# Designing a minibinder for a Bradyrhizobium multi-ubiquitin domain-containing protein

Target sequence: MSEAGKIDVKVRYPEDDDKLHDHKVHRDETLGSFKSRVLVAFGLTEGVDEKGELITFGLFHEHKALKEPETLGSVAGDADELHLKLERQRHYFFYKKHEIRSATPTATGARIKAMIKAVDPDFDLSHTLIEEGHGHGEDKVIEDGQIVSLKVDSAHPVKHFFSKPPTNFGAR

Starting binder: SYDYEEMKKLSPGELERLQKAHLFLADKIDEGELPPIEDLRVIAKLDPPMKPAAEKFIAEVEAAQQ

Structure prediction before any mutation:
Amino acid sequence: MSEAGKIDVKVRYPEDDDKLHDHKVHRDETLGSFKSRVLVAFGLTEGVDEKGELITFGLFHEHKALKEPETLGSVAGDADELHLKLERQRHYFFYKKHEIRSATPTATGARIKAMIKAVDPDFDLSHTLIEEGHGHGEDKVIEDGQIVSLKVDSAHPVKHFFSKPPTNFGAR
Amino acid sequence: SYDYEEMKKLSPGELERLQKAHLFLADKIDEGELPPIEDLRVIAKLDPPMKPAAEKFIAEVEAAQQ
Repeated sequence: MSEAGKIDVKVRYPEDDDKLHDHKVHRDETLGSFKSRVLVAFGLTEGVDEKGELITFGLFHEHKALKEPETLGSVAGDADELHLKLERQRHYFFYKKHEIRSATPTATGARIKAMIKAVDPDFDLSHTLIEEGHGHGEDKVIEDGQIVSLKVDSAHPVKHFFSKPPTNFGAR
Repeated sequence: SYDYEEMKKLSPGELERLQKAHLFLADKIDEGELPPIEDLRVIAKLDPPMKPAAEKFIAEVEAAQQ
């Protein structure tokens, strides 16, 4: 019998033949605690893989990534049933045709340049790093001290970088 | 950070906390939200190559919360 304060949560994982797992969850359970149980149920592990890339998983509700401190009850509102998607998250970017994997979810502009130079020895670390815009978005200059997210999933498209010589004319 | 050799000197608890701080920071950046100063301070303390960037971000968050 269903109990007061519980929600039926159906979690599907598209990357493994769209398998579905049912869970009965107290409304007060956090998304972080729940995700841990879901990963066990699917036999999945987060961490840096054999290619040196951080792999994590996110729970999504109606195309929105859920946050670990939220509760299942806050997500469900008045509903007694939730449908969530478990999605594998990669951490990588492109520089030209180089796919560059990251062991960390964030990196500074300086770190991104160092990662590029590791695969393209001709890369000039003094160049300005630029993130290509998506769709109608403008290209963005990435400062050496600027922190960039490298997470890639259905809600976060992979970033593409290029560089230009600095426009430094000698400050006068 | 690009200095993984320094992160290997952390205790298991420190490393876990630092990794969580970086993951949460990535989420906040992706959502266009202000990150918690507490996580930025963890990064500044435990990830020296990231410290200047984290402290600059703390200043920006504090200015926005005036």

All structures and outcomes here are computed predictions, not experimental measurements.

## Around target Lys67 and Arg111

Q: Binder Glu31, in helix 2, forms a salt bridge with target Lys67, while Met50, in helix 4, rests against target Thr108 and Ile147. What does Glu31→Pro/Met50→Phe do?

A: It is predicted to weaken binding greatly, and no reliable complex emerges. Proline removes the charge and may disrupt the helix, while a rigid ring may not fit where methionine does.

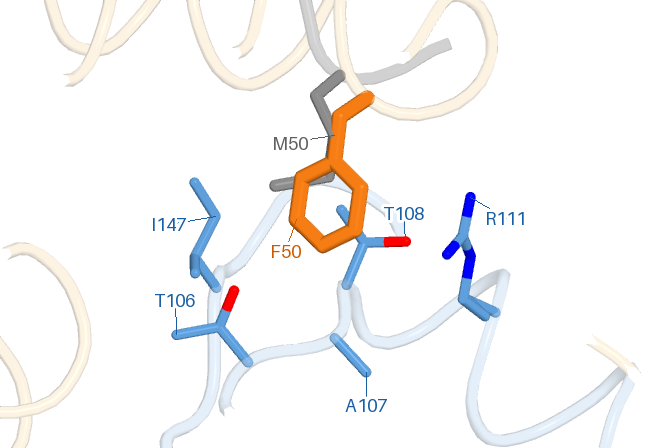
Met50→Phe near target Thr108, Arg111 and Ile147, with the old side chain gray, the new one orange and target residues blue. Here and below, any dashes link polar atoms that lie close in one sampled model; the discussion ignores those that don't recur across predictions.

Q: Asp3, in helix 1, has no lasting target contact, and Glu31 pairs with target Lys67. How does Asp3→Glu/Glu31→Asp fare?

A: It comes out ahead in the prediction and becomes the parent sequence, on which further swaps are made. Glu3 forms a salt bridge with target Arg111, and Asp31 keeps the one with Lys67. Glutamate's extra reach may explain the gain.

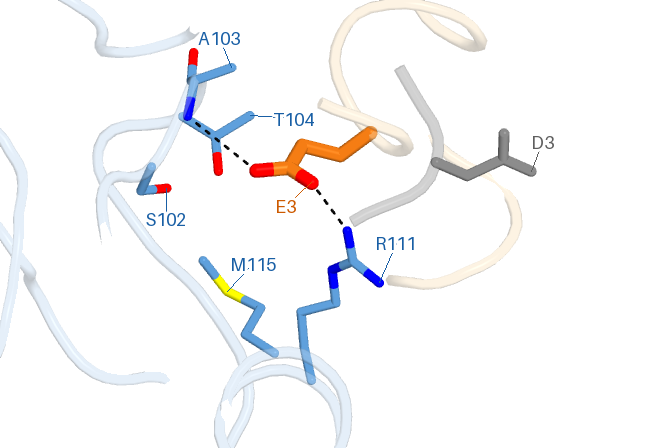
Asp3→Glu near target Ala103, Arg111 and Met115, with the old binder overlaid on the new pose.

Q: Tyr2, in helix 1, now has no stable contact, while Asp31 pairs with target Lys67. What follows from Tyr2→Asp/Asp31→Tyr?

A: Affinity is expected to fall sharply. Asp2 finds no partner, and Tyr31 trades the salt bridge for a hydrogen bond and packing with target His156, possibly a poor exchange. Binder Ala26 also loses target Pro105, and binder Lys56 loses target Glu143.

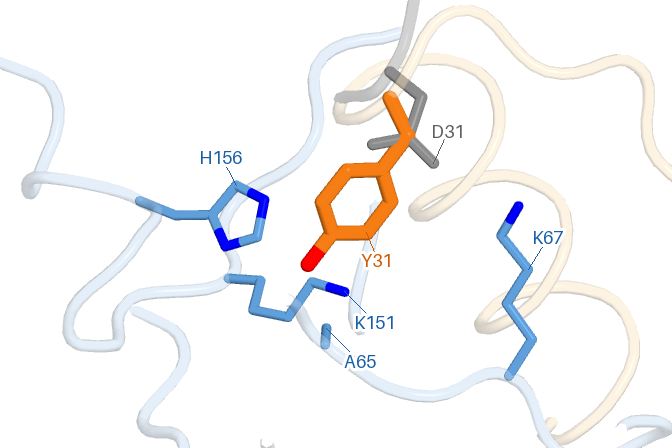
Asp31→Tyr near target Lys67, Lys151 and His156.

## Helix 2 and target Pro105

Q: Leu23, in helix 2, lies against target Thr56 and Pro105, and Ala53, in helix 4, against target Ile147. What about Leu23→Lys/Ala53→Ile?

A: This mutant is predicted to be very harmful, with no dependable binding mode. Lysine may be repelled by nearby target Lys151, and isoleucine may crowd Ile147.

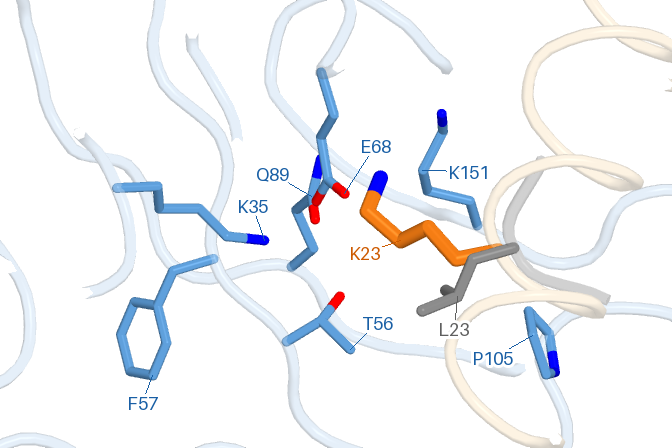
Leu23→Lys near target Thr56, Pro105 and Lys151.

Q: Ser1 has no regular partner, whereas Leu25, in helix 2, contacts target Thr106 and Ile147. How does Ser1→Val/Leu25→Tyr compare?

A: It falls far behind in the prediction, and its placement is uncertain. A ring with a polar tip may suit this spot poorly, although the Ser1 swap could contribute.

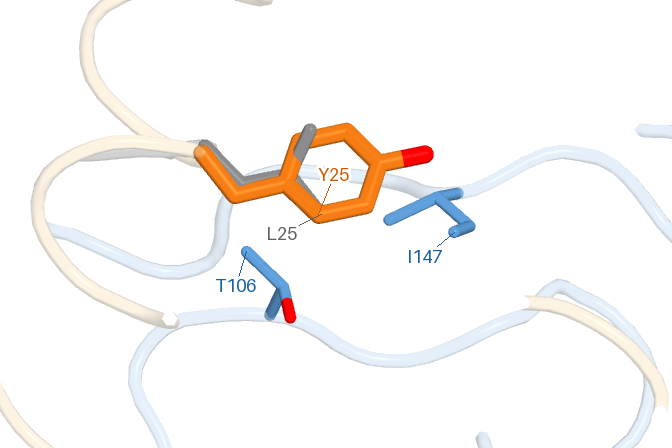
Leu25→Tyr beside target Thr106 and Ile147.

Q: Tyr4, in helix 1, leans on target Val48 and Ala103, and Leu23 on target Thr56 and Pro105. What is the effect of Tyr4→Val/Leu23→Asp?

A: It is predicted to strengthen binding and becomes the parent sequence. Val4 only grazes the target, but Asp23 forms a salt bridge with target Lys151. Binder Gln19 gains target Leu54 and a hydrogen bond to the Ala103 backbone, and binder His22 gains target Thr104. Some contacts go, including binder Asp30's bridge to Lys151. Given the earlier lysine mutant, position 23 plausibly prefers a negative charge.

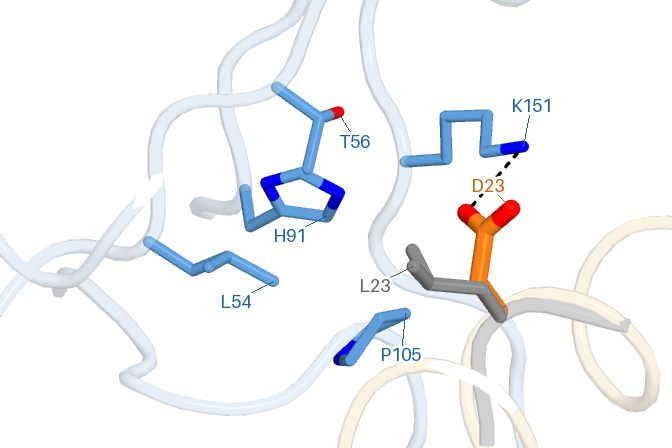
Leu23→Asp near target Leu54, Thr56, Pro105 and Lys151.

## Target Ala103 and the Ile147 strand

Q: Glu3 now only brushes target Ser102, Ala103, Thr104 and Met115, and Lys56, in helix 4, brushes target Glu143. What happens with Glu3→Leu/Lys56→Tyr?

A: A large loss of affinity is expected, and the model cannot place the binder reliably. Both swaps remove charges, but such light contacts do not explain so large an effect.

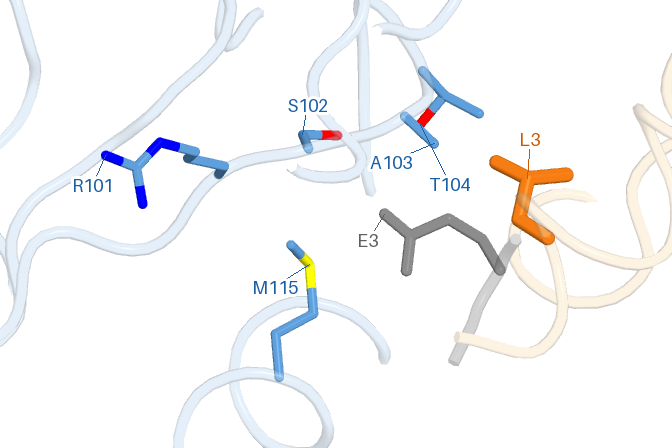
Glu3→Leu near target Ser102, Ala103, Thr104 and Met115.

Q: Ser1 remains unengaged, and Ile29, in helix 2, sits against target Ile147. Where does Ser1→Arg/Ile29→Leu land?

A: It lands far behind in the prediction. Arg1 makes no lasting contact, while Leu29 keeps Ile147 and adds target Val148. These contacts leave the drop unexplained.

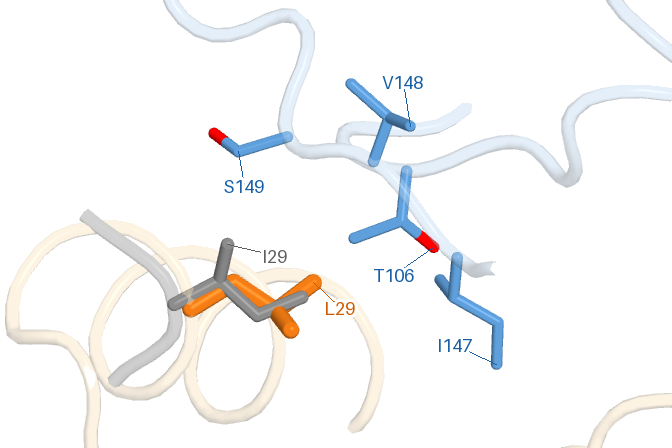
Ile29→Leu near target Ile147, Val148 and Ser149.

Q: Glu16, in helix 2, has no consistent contact, and Phe57, in helix 4, only skims target Ile147. What does Glu16→Met/Phe57→Tyr bring?

A: The pair is predicted to be helpful and is carried forward. Met16 has no stable partner in this model. Tyr57 settles against target Gln146 and Ile147 and hydrogen-bonds to the Ile147 backbone. Its added hydroxyl probably helps by satisfying an exposed backbone group, though neither swap is tested alone.

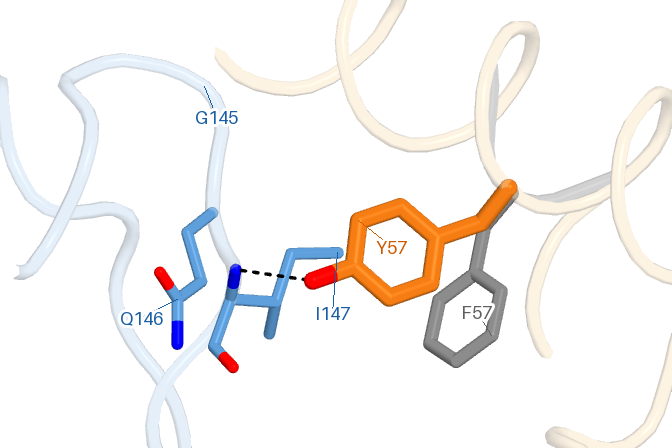
Phe57→Tyr beside target Gly145, Gln146 and Ile147.

## The target's 103–111 stretch and its neighbors

Q: In helix 2, Ala26 rests on target Pro105, and Asp27 touches target Lys67 and pairs with Lys151. Pro49, in helix 4, grazes target Arg111. How does Ala26→Ile/Asp27→Asn/Pro49→Ala do?

A: Predicted binding is much weaker, with no trustworthy arrangement of the chains. Isoleucine may be too bulky against Pro105, asparagine cannot form a salt bridge, and losing proline could loosen the binder's local structure.

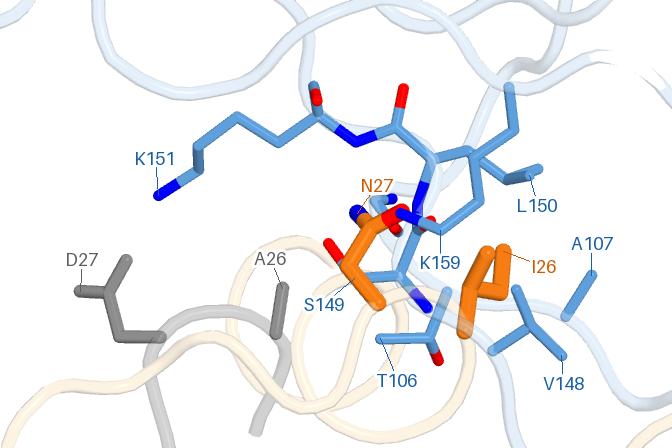
Ala26→Ile/Asp27→Asn near target Pro105, Ser149 and Lys151, with the mutant overlaid on the earlier pose.

Q: His22, in helix 2, contacts target Thr104 and Pro105 and hydrogen-bonds to Thr106. Leu40, in helix 3, skims target Ile147, and loop residue Asp47 pairs with target Arg111. What comes of His22→Tyr/Leu40→Ile/Asp47→Glu?

A: The combination is predicted to be very harmful, and the complex is poorly defined. Tyrosine probably cannot reproduce histidine's hydrogen bond geometry, but either other swap could be responsible.

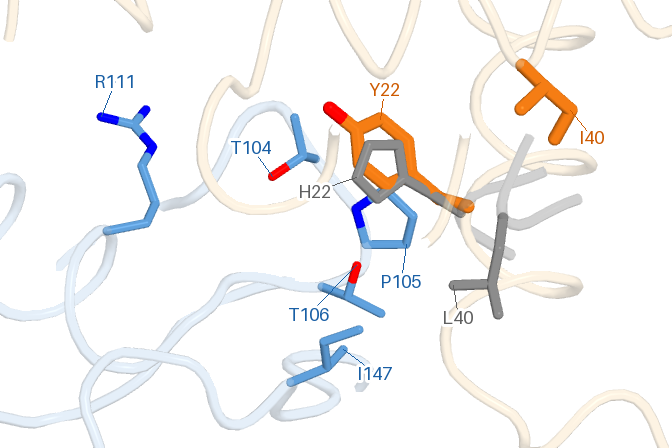
His22→Tyr/Leu40→Ile near target Pro105, Thr106 and Ile147.

Q: Glu3 now lies against target Ala103 and Met115, and Asp47 pairs with target Arg111. What about Glu3→Tyr/Asp47→Glu?

A: This is expected to reduce affinity greatly. The binder shifts, Tyr3 meets target Thr104, and Glu47 loses the salt bridge. Binder Met7 and Gln19 lose target Ala103, and binder Lys20 loses target Glu68. Both mutants carrying Glu47 fare badly, suggesting that length matters there as well as charge.

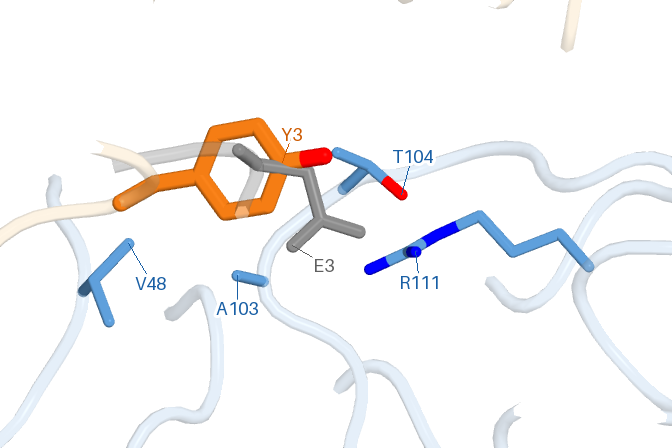
Glu3→Tyr near target Ala103, Thr104 and Arg111, with the old binder overlaid on the new pose.

Q: Val4 lightly touches target Gly52 and Ala103, Phe24 in helix 2 contacts target Glu68, and Glu62 in helix 4 has no partner. How does Val4→Tyr/Phe24→Asn/Glu62→Lys fare?

A: It is expected to enhance affinity and becomes the parent sequence. The restored Tyr4 rests on Ala103, Asn24 and Lys62 make no lasting contacts, and binder Asp27 loses target Lys67. The ring may cover Ala103 better than valine does, which hints that Asp23 drove the earlier gain with Tyr4→Val/Leu23→Asp.

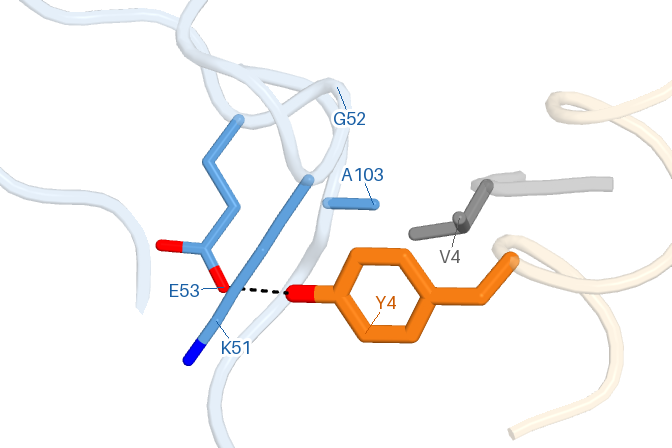
Val4→Tyr near target Gly52, Glu53 and Ala103.

Q: Glu3 now contacts target Arg111 and Ala103, hydrogen-bonding to the latter's backbone. Gln19, in helix 2, touches target Val48 and Leu54 and hydrogen-bonds to the Gly52 and Ala103 backbones. What does Glu3→Thr/Gln19→Val do?

A: It is predicted to be harmless but no improvement, so the parent sequence stays. Thr3 hydrogen-bonds to Arg111, and Val19 keeps only Leu54. Binder Asp27 regains target Lys67, while binder Asp23 nears the like-charged target Glu68. Gains may offset losses, and the backbone hydrogen bonds appear dispensable here.

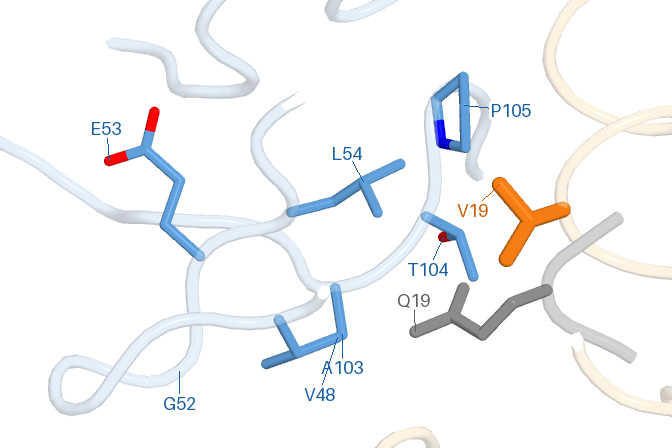
Gln19→Val near target Val48, Gly52, Leu54 and Ala103.

## Around target Gly145, Val48 and Thr106

Q: Glu3 contacts target Ala103 and Arg111, Met7 in helix 1 covers target Ala103 and Thr104, and Ala53 faces target Gly145 and Ile147. What follows from Glu3→Gln/Met7→Thr/Ala53→Val?

A: The mutant comes out behind in the prediction. Gln3 and Thr7 disengage, while Val53 adds target Thr108. The binder shifts, with its Ala26 gaining target Ser149, Gln19 losing the Ala103 bond and His22 losing Thr104. A looser helix 1 or extra bulk at position 53 could be the cause.

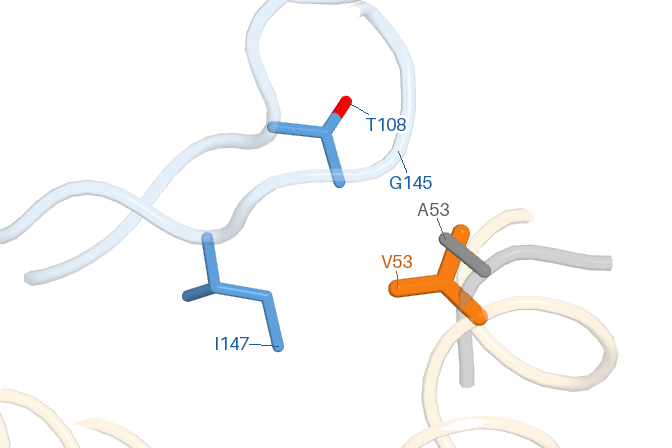
Ala53→Val near target Thr108, Gly145 and Ile147.

Q: Leu15, in helix 2, rests on target Val48, and Ala53 on target Gly145 and Ile147. How does Leu15→Tyr/Ala53→Leu compare?

A: It is predicted to weaken binding severely, leaving no credible complex. Every mutant that enlarges Ala53 loses ground, suggesting little room there, though Tyr15 may also crowd Val48.

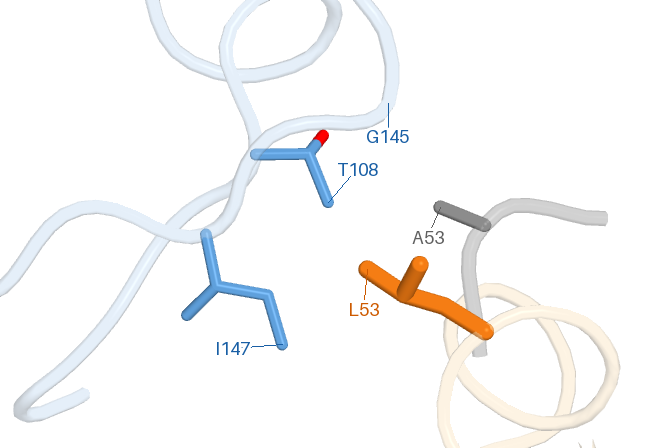
Ala53→Leu beside target Thr108, Gly145 and Ile147.

Q: Met16 now contacts target Gly47 and Val48. Asp23 touches target Leu54 and pairs with Lys151, and Asp47 pairs with target Arg111. What happens with Met16→Trp/Asp23→Ser/Asp47→Asn?

A: Affinity is expected to drop. Trp16 and Asn47 disengage, Ser23 only grazes target Pro105, and binder Met7 and Met50 lose target Ala103 and Arg111, respectively. Binder Asp30 picks up Lys151 and Ser1 hydrogen-bonds to Arg111, apparently too little to replace the lost salt bridges and packing.

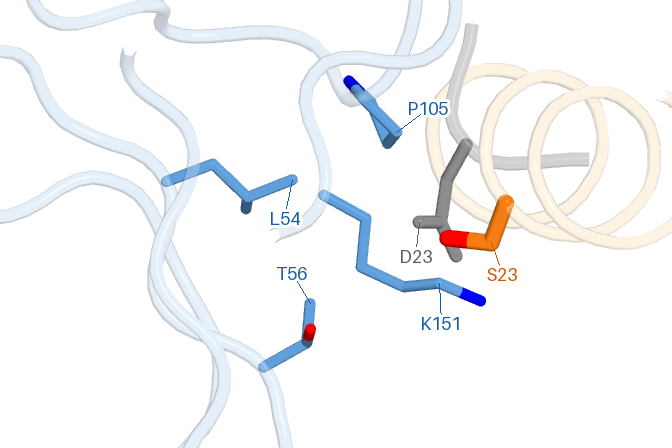
Asp23→Ser near target Leu54, Pro105 and Lys151.

Q: Tyr4 lies on target Ala103, Leu25 on target Thr106 and Ile147, and Tyr57 on target Gln146 and Ile147, with a hydrogen bond to the Ile147 backbone. What is the effect of Tyr4→Asn/Leu25→His/Tyr57→Val?

A: The prediction puts it far behind. Asn4 and Val57 keep only faint contacts, and the hydrogen bond disappears. His25 retains Ile147 but not Thr106, and binder Ala53 loses target Gly145, although Asp27 regains Lys67. Reduced hydrophobic coverage is a likely cause.

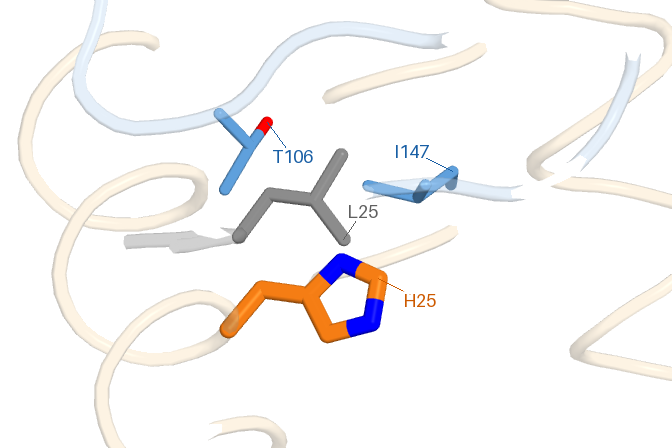
Leu25→His beside target Thr106 and Ile147.

## What this target wants from a binder

The best design is the parent sequence left by Val4→Tyr/Phe24→Asn/Glu62→Lys. It has a confidently modelled interface and is predicted to bind far better than the starting binder. It differs from the start by Asp3→Glu/Glu16→Met/Leu23→Asp/Phe24→Asn/Glu31→Asp/Phe57→Tyr/Glu62→Lys.

Final binder: SYEYEEMKKLSPGELMRLQKAHDNLADKIDDGELPPIEDLRVIAKLDPPMKPAAEKYIAEVKAAQQ

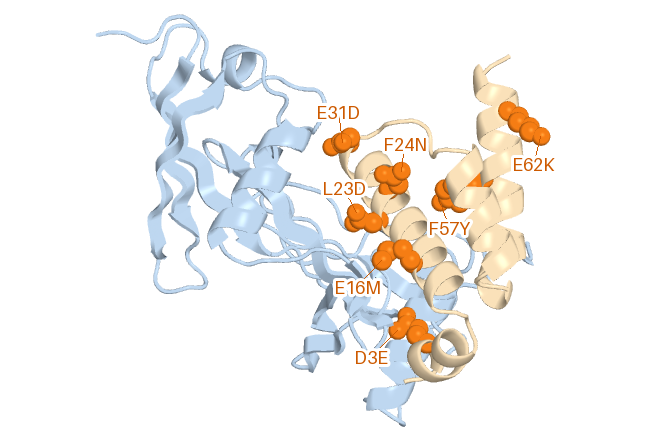
The final complex, with the target pale blue, the binder pale orange and side chains that differ from the start as orange spheres.

Because swaps always come in groups, preferences at single positions remain inferences. The predictions favor hydrophobic cover for target Ile147 from binder Leu25, Ile29, Met50 and a small Ala53, with Tyr57 adding a backbone hydrogen bond. Along target residues 103–106, they favor binder Tyr4, Met7, a hydrogen-bonding His22 and a small Ala26. Binder Leu15 and Met16 cover target Val48.

The target's positive charges are best met by aspartates in these models: binder Asp23 and Asp27 for Lys151, Asp31 for Lys67, and Asp47 for Arg111. Glutamate suits binder position 3, and threonine there is tolerated together with valine at 19.

The predictions argue against enlarging binder Ala26 or Ala53, placing rings at 3, 15, 25 or 50, putting lysine at 23, lengthening Asp47, or removing the acids that face the target's lysines and arginine.